# Fitting a nanobody to ribulose-phosphate 3-epimerase

A glycine sits in the C-terminal helix of our target, ribulose-phosphate 3-epimerase from the Parcubacteria group. With no side chain, it leaves room among the lysines and glutamates, and two phenylalanines of the starting nanobody lie against it. Everything said here about structures and binding comes from computational prediction, not measurement.

Target: MRLQAYVLTSLTEIIPAILTDSSDKFRELVHKLEFHTGRIHIDIADGDFVPNKTIKGYNDLREIKSSAQFDVHLMVKRPQEVIKEWFNTQAERFIIHAESDVNLNEIIKDIKERNRKVGLSLNPETYVDKIEQYLNEIDFVQFMTVHPGFQGSNFVNEVVDKISAFHKKYPDIMIMCDGGITSETAPKLVKAGASVLVSGSYIVKSQNFKKAIEELNGAILK

Starting nanobody: QVQLQESGGGLVQPGGSLRLSCAASGRTDSIDYMSWFRQAPGKEREFVAVAFWSTGSTFYADSVQGRFTVSRDDAKNTVYLQMNSLKPEDTAVYYCAIRLFRRGGPPLEYWGQGTQVTVSS

A model of the two together, with the target as the first chain:
Amino acid sequence: MRLQAYVLTSLTEIIPAILTDSSDKFRELVHKLEFHTGRIHIDIADGDFVPNKTIKGYNDLREIKSSAQFDVHLMVKRPQEVIKEWFNTQAERFIIHAESDVNLNEIIKDIKERNRKVGLSLNPETYVDKIEQYLNEIDFVQFMTVHPGFQGSNFVNEVVDKISAFHKKYPDIMIMCDGGITSETAPKLVKAGASVLVSGSYIVKSQNFKKAIEELNGAILK
Amino acid sequence: QVQLQESGGGLVQPGGSLRLSCAASGRTDSIDYMSWFRQAPGKEREFVAVAFWSTGSTFYADSVQGRFTVSRDDAKNTVYLQMNSLKPEDTAVYYCAIRLFRRGGPPLEYWGQGTQVTVSS
Repeated sequence: MRLQAYVLTSLTEIIPAILTDSSDKFRELVHKLEFHTGRIHIDIADGDFVPNKTIKGYNDLREIKSSAQFDVHLMVKRPQEVIKEWFNTQAERFIIHAESDVNLNEIIKDIKERNRKVGLSLNPETYVDKIEQYLNEIDFVQFMTVHPGFQGSNFVNEVVDKISAFHKKYPDIMIMCDGGITSETAPKLVKAGASVLVSGSYIVKSQNFKKAIEELNGAILK
Repeated sequence: QVQLQESGGGLVQPGGSLRLSCAASGRTDSIDYMSWFRQAPGKEREFVAVAFWSTGSTFYADSVQGRFTVSRDDAKNTVYLQMNSLKPEDTAVYYCAIRLFRRGGPPLEYWGQGTQVTVSS
């Protein structure tokens, strides 16, 4: 009898992102993506934390019937003012910007008491020391690899070194990267220690969502 | 829940050819891709080739590009690795891996036991 062995490898997950100001487009994209991924990343922007403004999102997600799991990335100035609406949705993981106008201890506690997962996001200019006191209480760290809120922003190469240093110091903390994910940038981030890559336009503006996801996976396998 | 059976390894002279097979059984109704890795003694396991199930796309490590071809038989849930122009540096244990797509969760990954390929005069 041949025994099958599980090998725990650094399995990197590609997560498609939706950024839209249209409820109809949001619904359309969820239903197109759910056949190609088990998880979808929802970008929410209030026009205050970043110049972009999206749907508010929580009513839209509540109305979705999908087997996919959902992450919510709150690019909002005061996430505490909207988070309770999101607790009435199926969203599983919440990503809070360390630069938000919020008491991080309180919002982390609130999310965890609701049996949801929480990550802290860092903009490219924000150093890790801003969040080091919370690492024992959060489920992951998200590194923005572009300045948030701008489509087509340039990839910030300096963040790769920040990720690598963080991973070396905290090898057990899950690292998510968001912004500028392409077949060229993805391998650099995986080598630096990323376990999750969030990709928006590379996937959703492609002619074939599944092919785009396969190209990213192929690039990180090499 | 998924079992992988590699076969086709063996001893071959430099410049020769071998064809590896990997048959997947069990719950295989959601294959994302099947891939080949190899590990030489004292070295880290390295990527060799991948076949994606949905589009049929294939990708190869630079060290085998142009010499190795991955293909699949969907009816048998089997992936093949045709290895041509073999070199002593290709000597390794070759592992098959399968990644299953999962709706509503992270993907699942399973590995075979491996098959030995030895390229020697």

Residues are numbered sequentially along each chain, without an antibody numbering scheme, and that glycine is G218. Each candidate makes one edit to the reference, meaning the best nanobody so far.

## CDR2 and the C-terminal helix

The binder's F52 rests against target residues E214, N217 and G218. What does F52K do?

Prediction: A large loss of computed binding, with no reliable placement of the nanobody. Lysine could in principle pair with E214, but probably cannot replace the ring's broad face.

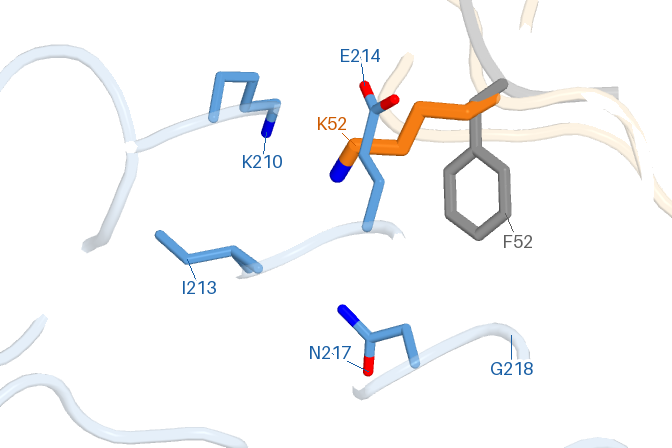
F52K laid onto the reference pose near target E214, N217 and G218, with the old side chain gray, the new one orange and target residues blue. Here and below, any dashes link polar atoms that lie close in one sampled model; the text counts only contacts that most of the models share.

What if F52G removes the side chain from that same patch altogether?

Prediction: Computed binding falls sharply, and the pose is uncertain. Glycine likely leaves a hole and loosens the loop.

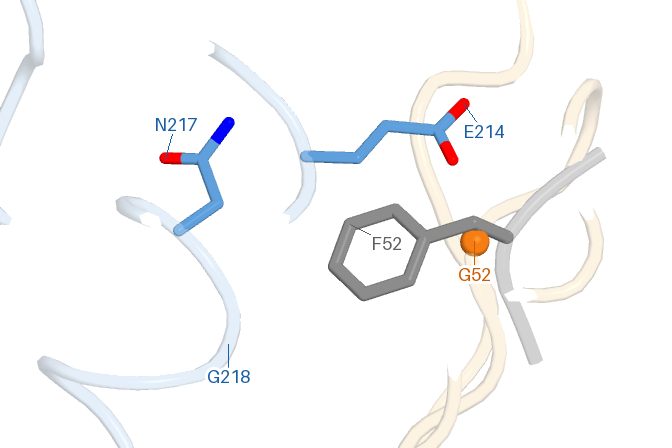
F52G with target E214, N217 and G218.

The binder's S54 touches target K210. How does the larger, hydrophobic side chain of S54L fare?

Prediction: This is a large predicted loss, with no dependable model of the complex. Leucine may be too bulky this close to the helix.

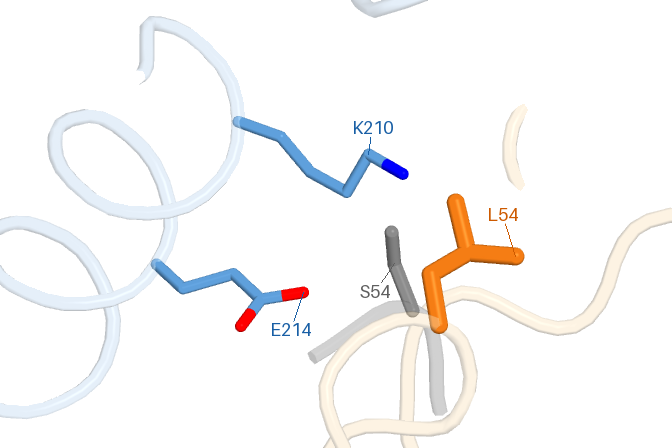
S54L beside target K210 and E214.

And S54N, which swaps the hydroxyl beside K210 for an amide?

Prediction: Computed binding goes down. Asparagine still touches K210, but the binder's F59 loses target K222, and its D32 no longer sits near the like-charged target E214. Size may again be the difficulty, though the cost is lower than with leucine.

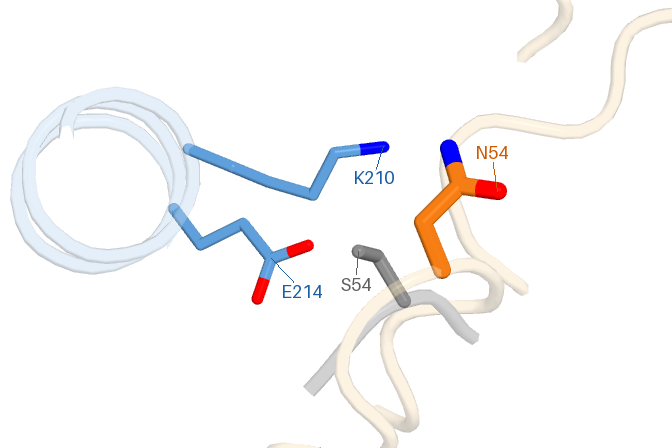
S54N beside target K210 and E214.

## CDR3 and the N-terminal stretch

The binder's R99 lies against target L11 and hydrogen-bonds to the backbone of T12. What happens with R99I?

Prediction: A steep predicted loss follows, and the binding position becomes unclear. Isoleucine is shorter and its side chain cannot donate a hydrogen bond, which suggests that arginine's reach and polar tip matter.

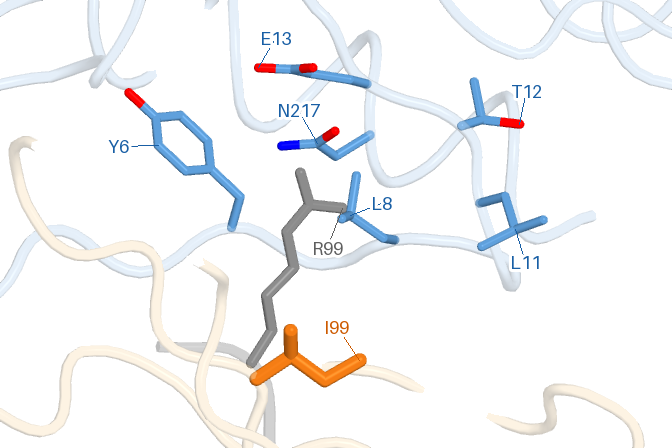
R99I with target L11, T12 and N217.

The binder's P107 contacts target L11 and E13. Does trading rigidity for flexibility with P107G matter?

Prediction: Computed binding is essentially unchanged. Glycine makes no lasting target contact, so the proline's contacts seem to contribute little. The reference keeps P107.

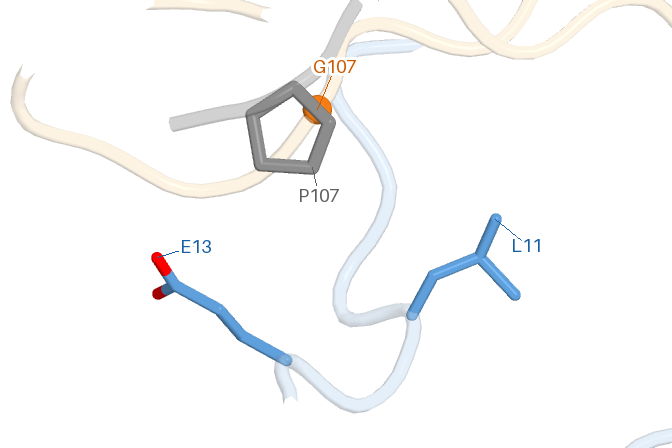
P107G near target L11 and E13.

The binder's E109 also leans on target L11. What comes of E109L?

Prediction: Computed binding goes up, and this candidate becomes the reference. Leucine keeps the L11 contact. A hydrocarbon side chain probably suits that hydrophobic neighbor better than a carboxylate, which is costly to shield from water.

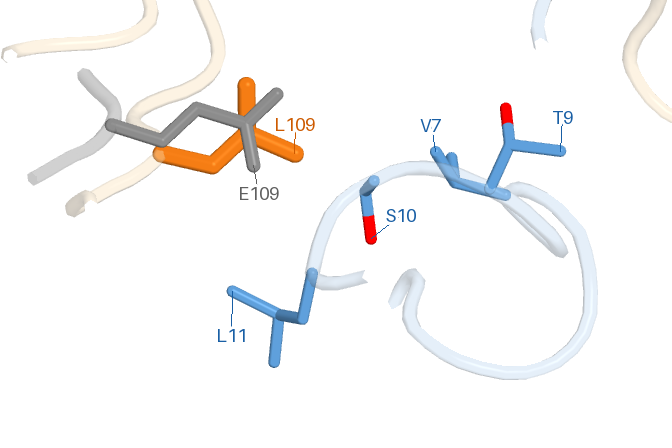
E109L with target V7, T9, S10 and L11.

## CDR2, from target L221 to K210

The binder's V50 nestles against target L221. What is the effect of one extra carbon, through V50I?

Prediction: The predicted loss is large. Isoleucine only grazes L221, the binder's Y33 loses its own L221 contact, and its R99 loses a hydrogen bond to target N217. The added bulk appears to disturb a close fit.

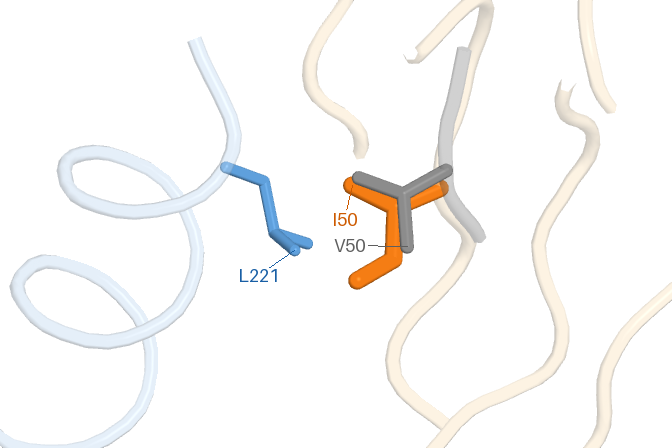
V50I beside target L221.

How does F52L, hydrophobic but not aromatic, compare with the ring lying over target E214, N217 and G218?

Prediction: Computed binding drops a long way, leaving no trustworthy pose. Hydrophobicity alone seems insufficient, and a flat ring may fit over the glycine better than a branched chain.

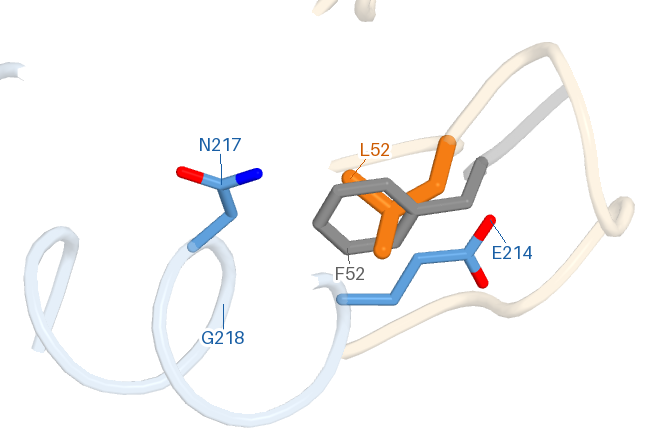
F52L with target E214, N217 and G218.

S54A strips the hydroxyl from the serine touching target K210. What follows?

Prediction: A predicted gain, so S54A joins E109L in the reference. Alanine retains the K210 contact. Taken with leucine and asparagine, this suggests a tight spot that favors a small side chain and has no need of a hydroxyl.

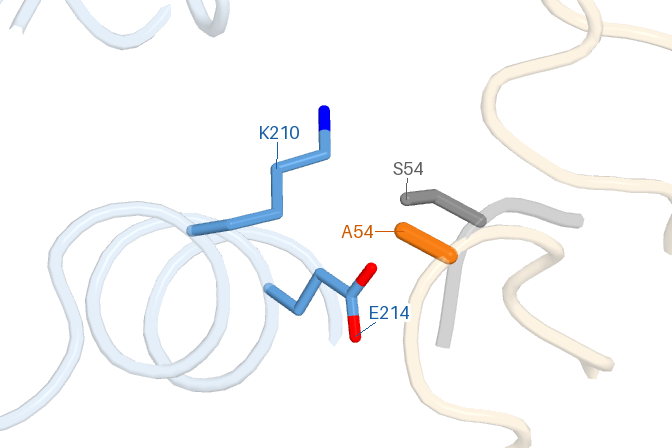
S54A beside target K210 and E214.

In this reference, the binder's S57 only brushes target E214. What does a negative charge do there, in S57D?

Prediction: Computed binding goes down steeply, even though aspartate forms a salt bridge with target K211. Placing an acid near E214 may cost more than the bridge returns.

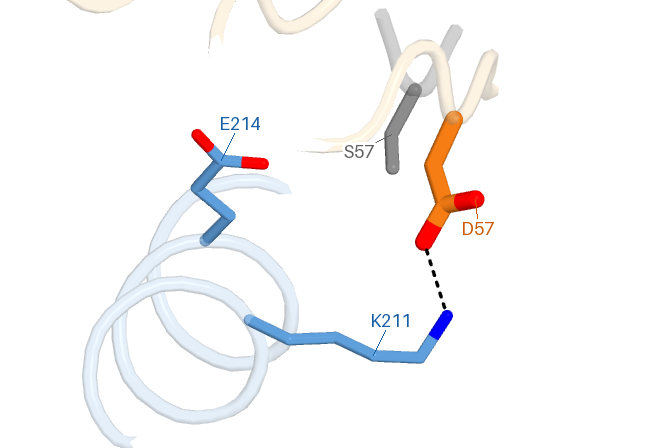
S57D with target K211 and E214.

F52R offers target E214, N217 and G218 a flat, positively charged group in place of the ring. How is it received?

Prediction: The result is a heavy predicted loss, and the nanobody cannot be placed with confidence. As with lysine, the chance of pairing with E214 apparently does not make up for the missing ring.

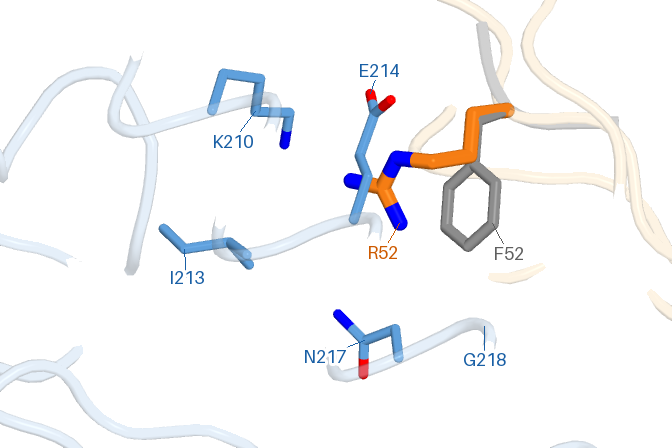
F52R laid onto the reference pose near target E214, N217 and G218.

## The base of CDR3

The binder's Y110 sits against target Y6. What happens when Y110S removes its ring?

Prediction: Computed binding holds about level. Serine has no consistent target contact, so this aromatic pairing looks dispensable. The edit is not carried forward.

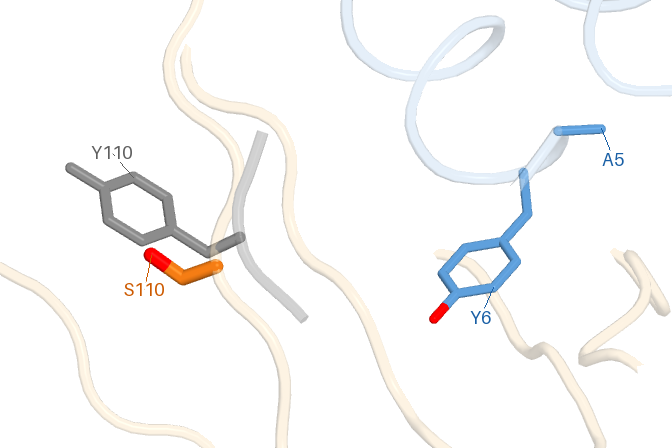
Y110S near target A5 and Y6.

## CDR2 around target K211 and E214

The binder's T55 touches target K211 and E214, and hydrogen-bonds to the latter. What does T55H bring?

Prediction: A large predicted loss. Histidine contacts target K210 and K211 and bonds to E214 through its backbone. Elsewhere, the binder's S57 gains a hydrogen bond to E214, its F101 and R103 pick up packing against target G38 and S67, and its D32 is no longer close to E214. These mostly favorable-looking changes do not explain the loss.

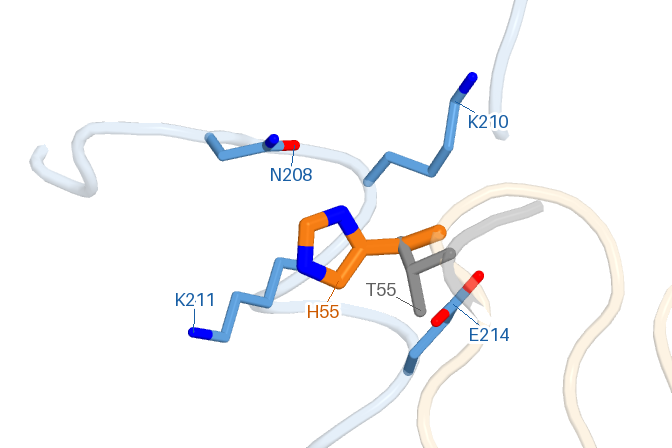
T55H with target N208, K210, K211 and E214.

What about T55Y, which replaces the same threonine against K211 and E214 with a phenol ring?

Prediction: Computed binding rises, and T55Y enters the reference. Tyrosine spans target N208, K210 and K211, and the backbones of binder residues 54 through 57 all hydrogen-bond to E214. The binder's D32 loses both its K210 salt bridge and its unfavorable closeness to E214. Histidine shows that not just any ring will do. Tyrosine's longer reach may help settle the loop around the glutamate.

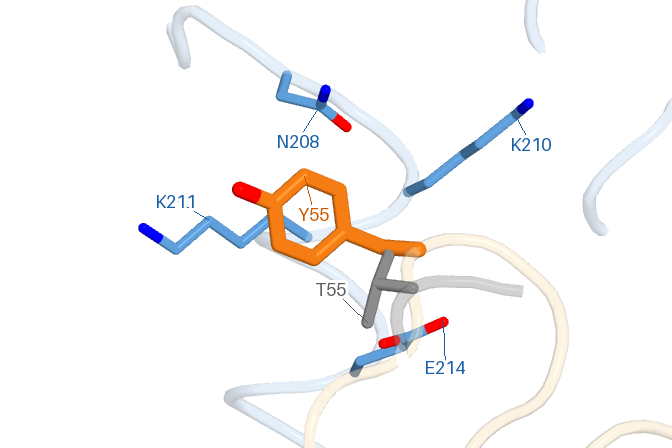
T55Y with target N208, K210, K211 and E214.

The binder's F59 now covers target E214, E215 and G218. How does the polar replacement F59Q do?

Prediction: There is no appreciable change in computed binding, and F59 stays. Glutamine touches target G218 and K222 and hydrogen-bonds to the lysine, perhaps offsetting the lost ring contacts.

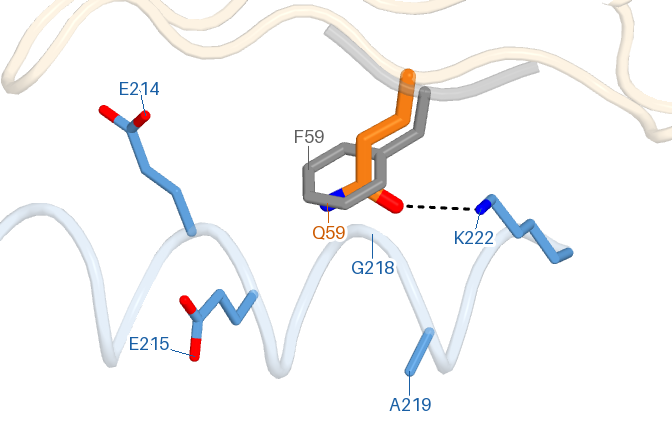
F59Q with target E214, E215, G218 and K222.

The binder's S57 now presses against target E214, bonding through both backbone and side chain. What is the effect of S57E?

Prediction: Computed binding falls far below the reference. Glutamate forms a salt bridge with target K211 but lies near the like-charged E215. The binder's D32 regains its K210 bridge, while its G56 loses the E214 bond and its F59 loses E214 and E215. As with aspartate, an acid seems poorly suited to this glutamate-lined spot.

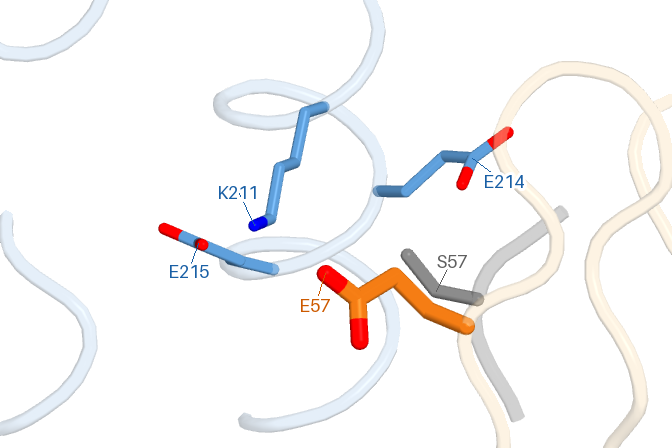
S57E with target K211, E214 and E215.

## What this target wants

The best design is S54A/T55Y/E109L, a large predicted gain over the start, with a confidently modelled interface.

Its sequence: QVQLQESGGGLVQPGGSLRLSCAASGRTDSIDYMSWFRQAPGKEREFVAVAFWAYGSTFYADSVQGRFTVSRDDAKNTVYLQMNSLKPEDTAVYYCAIRLFRRGGPPLLYWGQGTQVTVSS

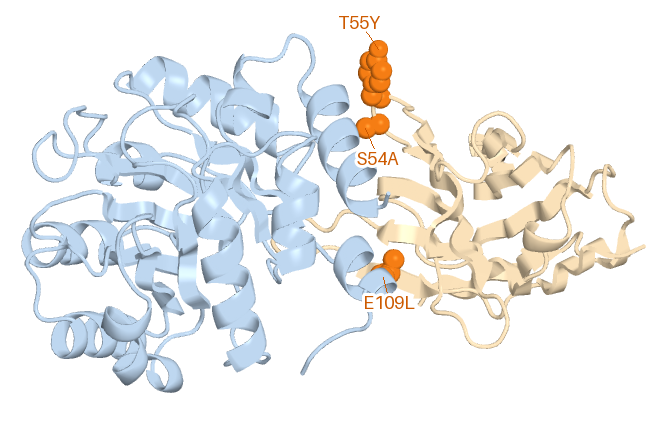
The final complex, with the target pale blue, the binder pale orange and the S54A/T55Y/E109L side chains as orange spheres.

Along the target's C-terminal helix, the predictions favor a closely fitted CDR2: phenylalanine at 52 over G218, valine at 50 against L221, a small alanine at 54, and tyrosine at 55 across N208, K210 and K211. With serine at 57, that loop surrounds target E214 with hydrogen bonds. At the N-terminal stretch, they favor arginine at binder position 99 to reach the target backbone, and hydrophobic leucine at 109 beside L11. Binder positions 59, 107 and 110 each tolerate the one alternative tried.

The predictions argue against replacing F52 or R99, adding bulk at 50 or 54, putting histidine at 55, or placing an acid at 57. On this charged surface, close fit and backbone hydrogen bonds appear to count for more than an extra salt bridge.